Client: The target is excinuclease ABC subunit C, a bacterial DNA repair protein, and this sequence may be just one domain of it: MKNVHQYYVYILASKIRGTLYIGMTNDLQRRVYEHKMGITKGFTSKYGVNKLIYFETFKDVNEAIEREKRLKKWNRAWKIELFEKNNPSWQDLAKDWYDDILTD

My starting antibody Fv has these heavy and light chains: VH: EVQLVESGGGLVQPGGSLRLSCAASGFTLDDYNMHWVRQAPGKGLEWVAYIYPYTDITSYADSVKGRFTISADTSKNTAYLQMNSLRAEDTAVYYCARAMPSKSSNPLVNLPQPFAYWGQGTLVTVSS VL: DIQMTQSPSSLSASVGDRVTITCRASQSFIPFVAWYQQKPGKAPKLLIYSAKKLQSGVPSRFSGSRSGTDFTLTISSLQPEDFATYYCQQNFSLPLTFGQGTKVEIK

Where is the site?

Consultant: It spans the target's N-terminal tail, neighbouring strands, a helix and a loop near the C-terminus. Numbering runs sequentially along each chain. All structures and binding changes here come from computation, not from laboratory measurement. Each candidate is compared with the parent sequence, the best design so far.

Client: Is light Phe29 to Ile with light Ser50 to Val an improvement or a regression?

Consultant: A large predicted regression, with no reliable pose. Light Phe29 rests against target Met37 and Ile39, and light Ser50 hydrogen-bonds to target Asp99. Isoleucine offers less surface and valine lacks the hydroxyl, so either could be responsible.

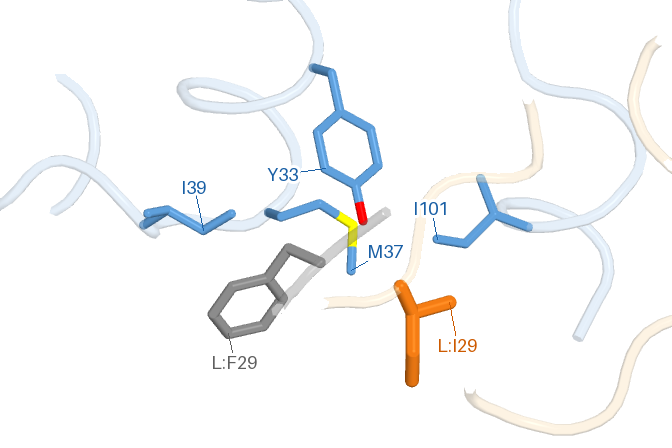
Light Phe29 to Ile near target Met37 and Ile39, with the old side chain gray, the new one orange and target residues blue. Each close-up shows one of several predicted models, with close polar atoms joined by dashes; only those that persist from model to model count as bonds in the text.

Client: How would you classify heavy Ile57 to Thr with heavy Pro112 to Asn?

Consultant: Strongly detrimental to predicted affinity, and the complex is not convincingly placed. Heavy Ile57 packs against target Gln6, which a smaller, polar threonine may cover poorly. Heavy Pro112 only grazes target Gln29. Their effects cannot be separated here.

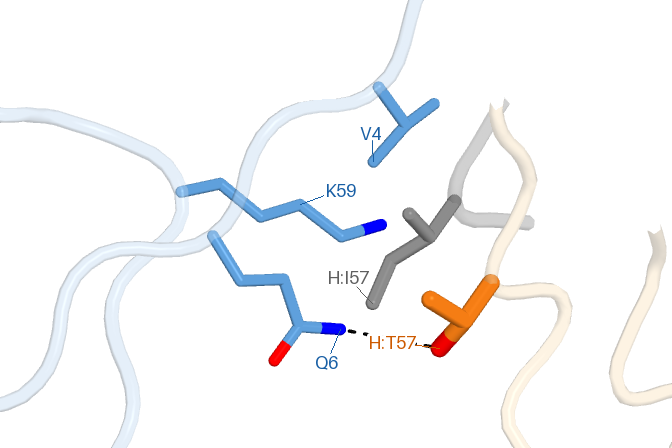
Heavy Ile57 to Thr, with target Val4, Gln6 and Lys59.

Client: With heavy Asp56 to Glu and light Pro31 to Tyr, would binding suffer?

Consultant: Yes, predicted binding suffers, and no dependable pose emerges. Heavy Asp56 sits at the edge of target Val4 and Lys59, while light Pro31 fits against target Tyr33 and Ile101. Both replacements are larger, and losing proline may also loosen the light loop.

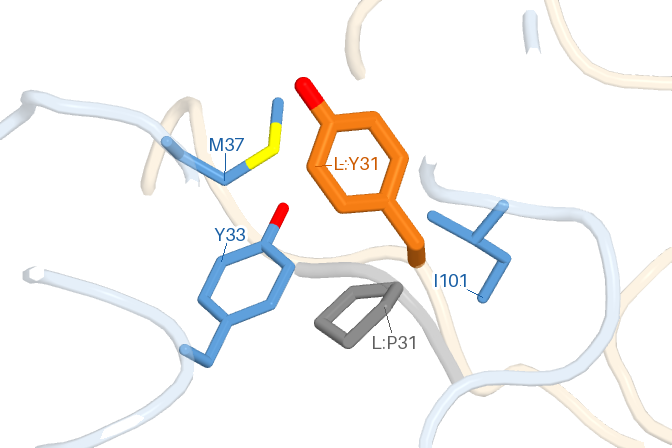
Light Pro31 to Tyr, with target Tyr33, Met37 and Ile101.

Client: After heavy Ile57 to Thr, heavy Pro112 to Ile, light Phe29 to Trp and light Ser93 to Gly, does binding go down?

Consultant: Yes, sharply in the prediction, leaving the docking uncertain. The candidate disturbs the packing on target Gln6, Met37 and Ile39, plus glancing contacts with target Gln29 and Arg30. Heavy Thr57 now appears in two poor candidates, which makes it suspect without isolating it.

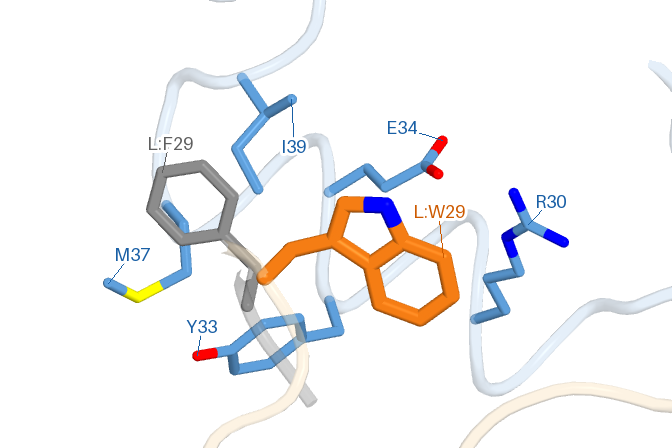
Light Phe29 to Trp, with target Tyr33, Met37 and Ile39.

Client: How do heavy Thr58 to Ile and heavy Lys103 to Arg alter recognition?

Consultant: Predicted recognition improves, and this becomes the parent sequence. Heavy Ile58 gives up threonine's side-chain hydrogen bonds to the backbone of target Lys2 and Val4, but keeps the backbone pairing with Val4 and now packs against it. Heavy Arg103, like lysine, lies on target Trp97 and forms a salt bridge with Asp99. Added nonpolar contact may help, as may arginine's flat, charged group beside an aromatic ring.

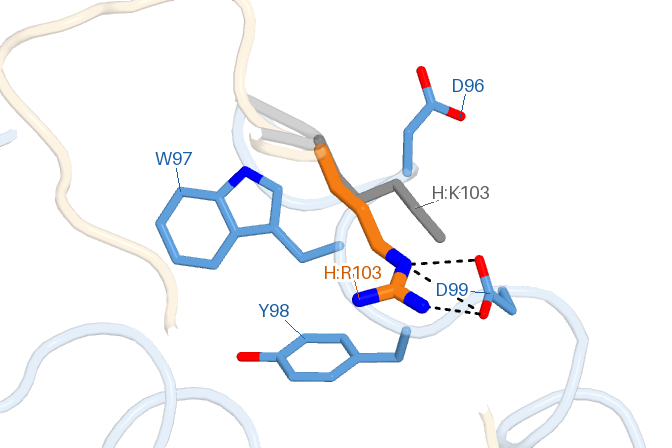
Heavy Lys103 to Arg, with target Trp97 and Asp99.

Client: Do heavy Ser59 to Tyr, heavy Pro112 to Asn, light Phe32 to Tyr and light Phe92 to Trp sacrifice binding strength?

Consultant: No, predicted strength improves, and all four enter the parent sequence. Heavy Ser59 hardly reaches target Asn3, whereas tyrosine packs against Asn3 and His5 and hydrogen-bonds to His5. Heavy Asn112 turns a glancing contact with target Gln29 into a backbone hydrogen bond.

Light Tyr32 stays against target Ile101 and trades packing on Tyr98 for a hydrogen bond to the Trp97 backbone. Light Trp92 keeps target Gln29, Arg30 and Tyr33 and extends to Tyr98. The larger aromatics seem to fill available room, though credit belongs to the set. Heavy Asn112 is evidently acceptable here, adding to the suspicion about heavy Thr57.

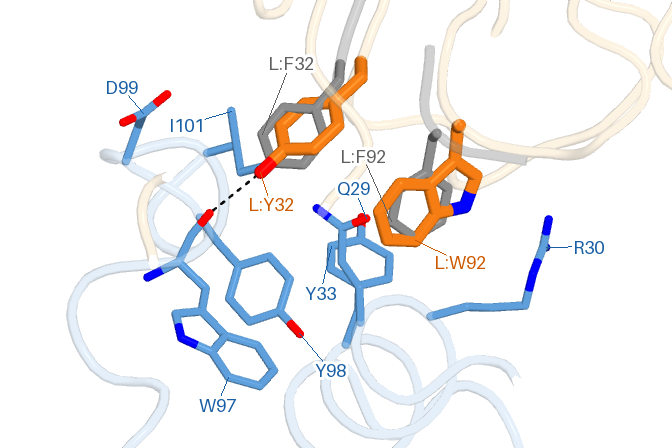
Light Phe92 to Trp and Phe32 to Tyr, with target Arg30, Tyr33, Trp97 and Tyr98.

Client: Is heavy Ile58 to Thr with heavy Arg103 to Lys an improvement or a regression?

Consultant: A predicted regression. Threonine hydrogen-bonds to the target Val4 backbone but loses the packing there, and lysine keeps the salt bridge while packing less against target Asp99. Backbone hydrogen bonds from heavy Asp56 to target Lys59 and heavy Gly66 to target Met1 also disappear. The isoleucine and arginine pair is thus favored in both backgrounds.

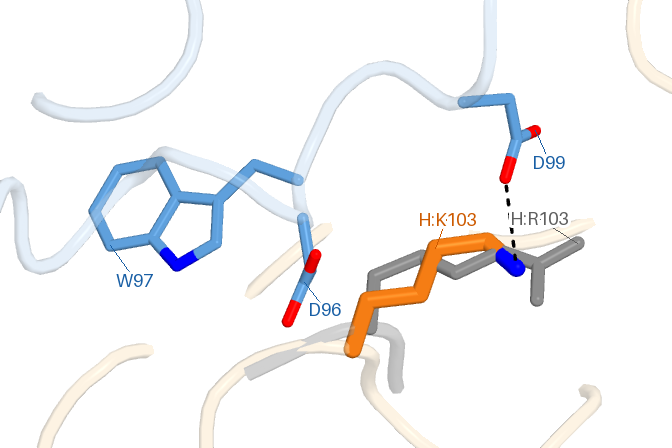
Heavy Arg103 to Lys, with target Trp97 and Asp99.

Client: What is the effect of heavy Arg103 to Leu with light Ser93 to Leu?

Consultant: Highly detrimental in the model, with no trustworthy arrangement. Leucine can supply neither the salt bridge from heavy Arg103 to target Asp99 nor the hydrogen bond that light Ser93 now makes to target Arg30. These charged partners probably need polar company.

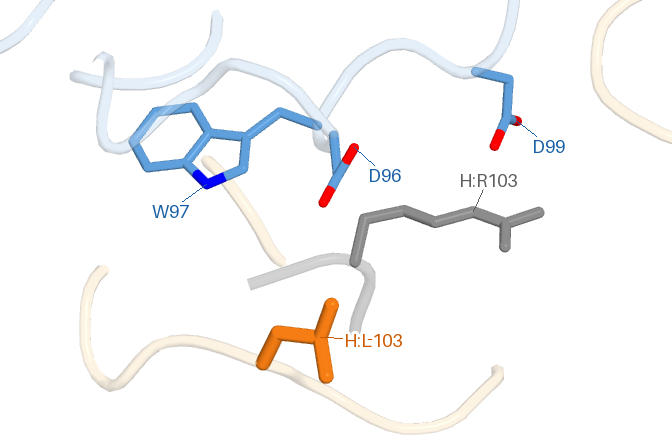
Heavy Arg103 to Leu, laid onto the parent's pose, with target Trp97 and Asp99.

Client: Would binding suffer with heavy Val109 to Ala and heavy Asn110 to Gly?

Consultant: Yes, predicted binding suffers badly, and the pose is unresolved. Heavy Val109 nestles against target Phe55 and Trp97, and heavy Asn110 brushes target Tyr8. Alanine may leave a gap beside those rings, while glycine may make CDR-H3 too flexible.

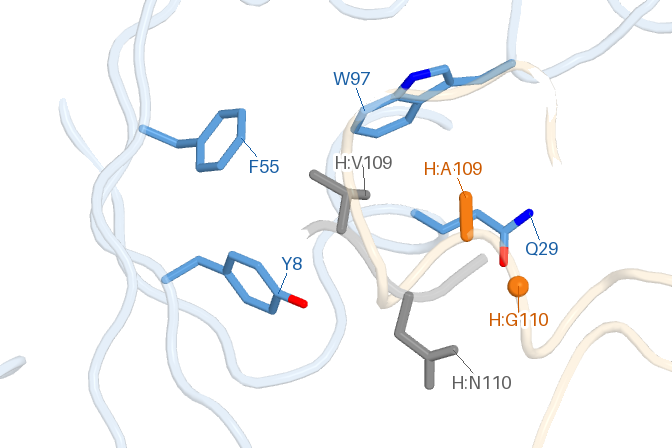
Heavy Val109 to Ala and Asn110 to Gly, laid onto the parent's pose, with target Tyr8, Phe55 and Trp97.

Client: Does binding drop after heavy Ile58 to Phe and light Tyr32 to Ser?

Consultant: Yes, the predicted drop is large, with no credible docking. Phenylalanine adds bulk where heavy Ile58 meets target Val4. Serine is probably too short to reach the target Trp97 backbone or cover Ile101 as light Tyr32 does.

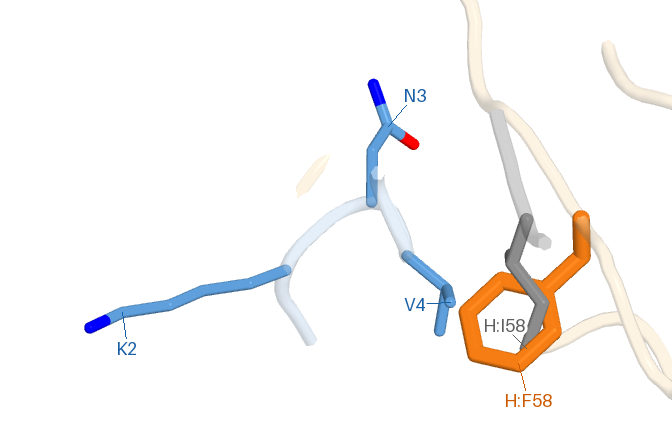
Heavy Ile58 to Phe, with target Lys2, Asn3 and Val4.

Client: What happens to recognition with heavy Asp56 to Thr, heavy Asn112 to Met, light Ser93 to Asp and light Leu94 to Met?

Consultant: Predicted recognition worsens greatly, and no firm pose remains. In the parent sequence, the first three hydrogen-bond to target Lys59, Gln29 and Arg30 respectively, while light Leu94 skims Arg30. An aspartate near that arginine looks attractive, but any benefit is not apparent in this combination.

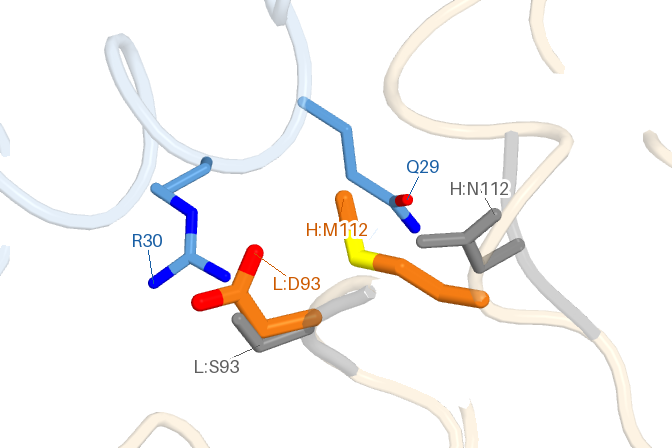
Light Ser93 to Asp and heavy Asn112 to Met, laid onto the parent's pose, with target Gln29 and Arg30.

Client: Do heavy Tyr59 to Arg and light Pro31 to Arg cost binding strength?

Consultant: Yes, much predicted strength is lost, along with a reliable pose. Flexible, charged chains replace the ring against target Asn3 and His5 and the proline against target Tyr33 and Ile101. Both candidates that enlarge light Pro31 fare poorly, hinting at a compact fit, though each carries another substitution.

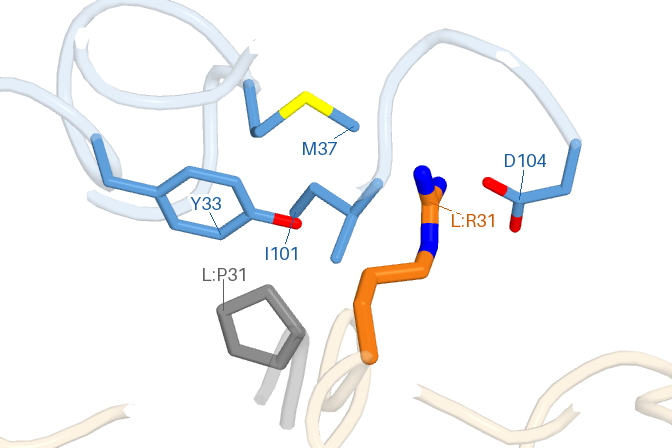
Light Pro31 to Arg, with target Tyr33, Ile101 and Asp104.

Client: Is heavy Thr55 to Pro with heavy Ile57 to Ala an improvement or a regression?

Consultant: A large predicted regression, without a settled complex. Both parent residues pack against target Gln6, and heavy Thr55 makes a backbone hydrogen bond with target Lys59. Proline could distort CDR-H2, and alanine removes most of the packing surface.

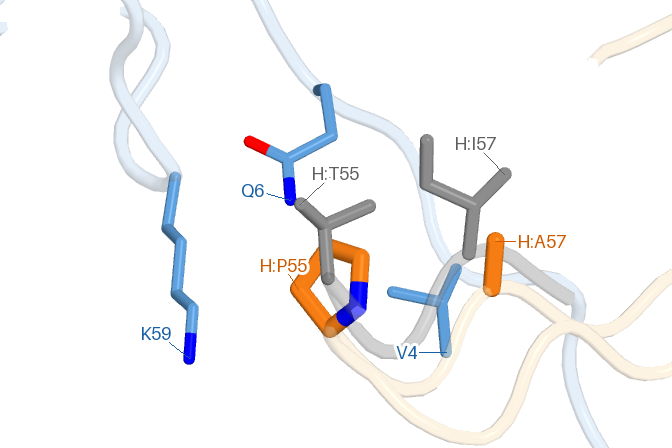
Heavy Thr55 to Pro and Ile57 to Ala, with target Val4, Gln6 and Lys59.

Client: How do you classify heavy Thr55 to Arg with heavy Arg103 to Ala?

Consultant: Very detrimental to expected affinity, with the placement in doubt. Arginine brings bulk and positive charge to the threonine's spot by target Gln6 and Lys59. Alanine cannot pair with target Asp99 and offers little to Trp97, so relocating the charge seems no substitute.

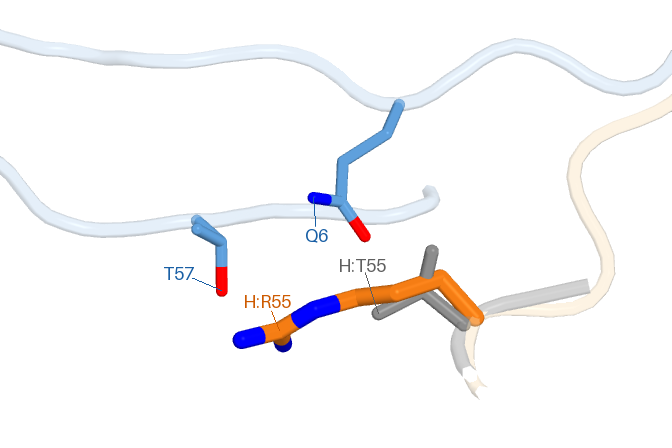
Heavy Thr55 to Arg, laid onto the parent's pose, with target Gln6 and Thr57.

Client: If I make heavy Ile58 to Phe and heavy Asn106 to Arg, would binding suffer?

Consultant: Yes, severely in the prediction. Heavy Phe58 preserves the backbone pairing and packing with target Val4, but heavy Arg106 loses asparagine's contact with target Phe55 and finds no stable partner. Heavy Thr55 leaves target Gln6, and hydrogen bonds to target Lys59 and His5 vanish. New packing, from heavy Leu108 on target Tyr8 and Trp97 and heavy Ile57 on Val4, apparently does not compensate.

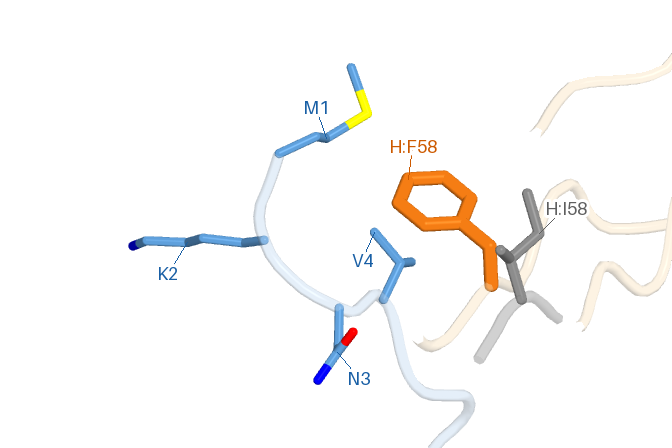
Heavy Ile58 to Phe, with target Met1, Lys2, Asn3 and Val4.

Client: After heavy Asn106 to Arg and heavy Leu111 to Ile, does binding go down?

Consultant: Yes, predicted binding falls a long way. Heavy Arg106 again lets go of target Phe55. Heavy Leu111 packs between target Gln29 and Trp97, whereas isoleucine, branching nearer the backbone, only grazes target Asp27. Heavy Leu108 gains packing, but contacts with target Gln6, Lys59 and Met1 are lost. The similar shift in both Arg106 candidates suggests that arginine unsettles the loop.

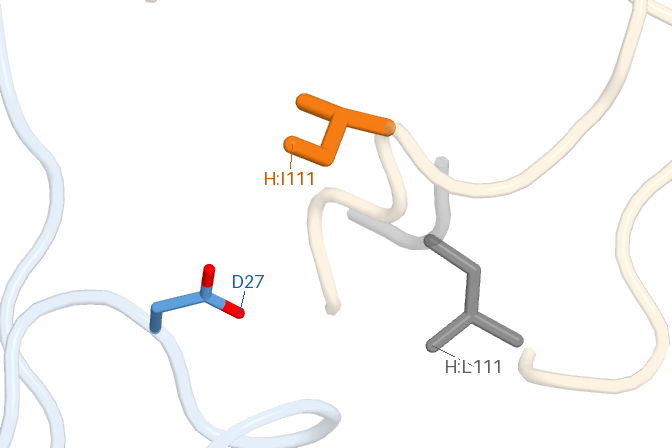
Heavy Leu111 to Ile, with the parent laid onto the new pose and target Asp27 drawn.

Client: How do heavy Ile57 to Leu and light Phe29 to Tyr affect recognition?

Consultant: Predicted recognition worsens. Heavy Leu57 keeps target Gln6 and adds His5, and light Tyr29 still rests on target Ile39. The backbone hydrogen bond from heavy Asp56 to target Lys59 is lost, which may contribute, but the substituted residues' own contacts do not explain the decline.

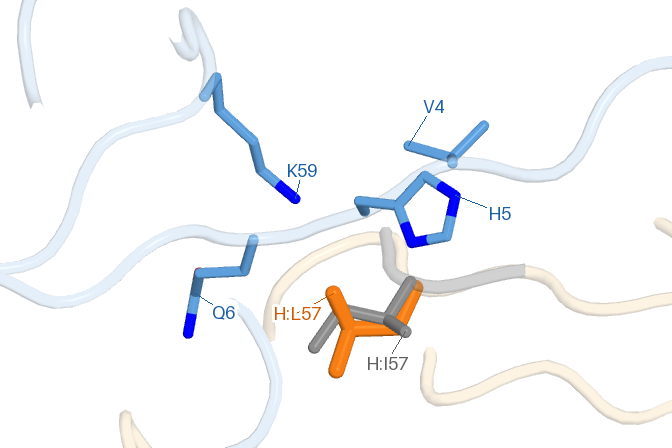
Heavy Ile57 to Leu, with target His5, Gln6 and Lys59.

Client: Do heavy Asn33 to Gln and heavy Pro114 to Ala sacrifice binding strength?

Consultant: No, predicted strength improves, and both join the parent sequence. Neither position holds a lasting target contact before or after, but heavy Asn110 gains a backbone hydrogen bond with target Tyr8. The pair may act indirectly, by letting CDR-H3 settle differently.

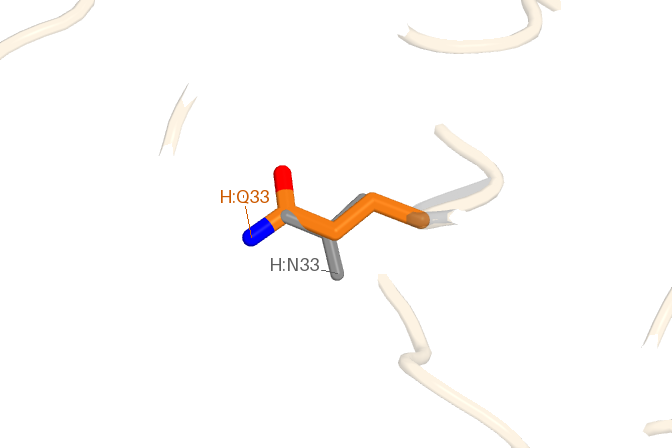
Heavy Asn33 to Gln, with no target residue close enough to be drawn.

Client: Which design is best overall?

Consultant: That latest candidate, which has a confidently modelled interface and far better predicted binding than the start. It carries heavy Gln33, Ile58, Tyr59, Arg103, Asn112 and Ala114, with light Tyr32 and Trp92: VH: EVQLVESGGGLVQPGGSLRLSCAASGFTLDDYQMHWVRQAPGKGLEWVAYIYPYTDIIYYADSVKGRFTISADTSKNTAYLQMNSLRAEDTAVYYCARAMPSRSSNPLVNLNQAFAYWGQGTLVTVSS VL: DIQMTQSPSSLSASVGDRVTITCRASQSFIPYVAWYQQKPGKAPKLLIYSAKKLQSGVPSRFSGSRSGTDFTLTISSLQPEDFATYYCQQNWSLPLTFGQGTKVEIK

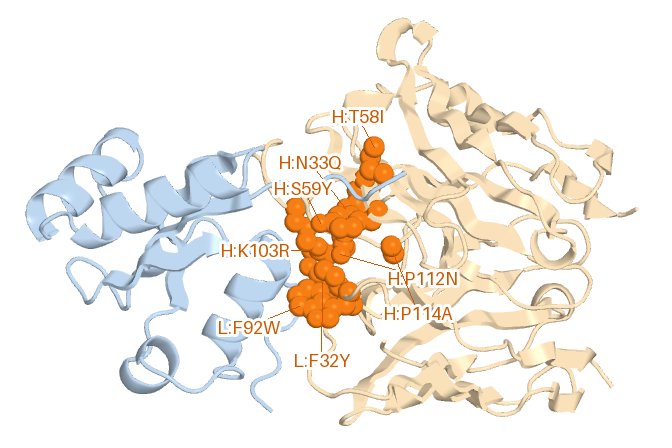
The final complex, with the target pale blue, the binder pale orange and side chains that differ from the start as orange spheres.

Client: So what does this target want from a binder?

Consultant: Along the target's N-terminal tail, the predictions favor backbone pairing supported by packing: heavy Ile58 on Val4, heavy Thr55 and Ile57 on Gln6, and a hydrogen-bonding aromatic, heavy Tyr59, at His5.

Around target Phe55 and Trp97, they favor compact heavy Asn106 and aliphatic heavy Val109 and Leu111, with CDR-H3 making backbone hydrogen bonds to target Gln6, Tyr8 and Gln29. Target Asp99 suits a positive charge at heavy 103 and a small hydroxyl at light 50.

Along the target helix, they favor light Phe29, Pro31 and Trp92, with light Ser93 bonding to target Arg30 and light Tyr32 reaching across to the target Trp97 backbone.

They disfavor shrinking the packing residues, putting nonpolar side chains against target Asp99 or Arg30, and adding bulk at light 31 or heavy 106. Since every candidate combines substitutions, these preferences are inferences from groups of changes.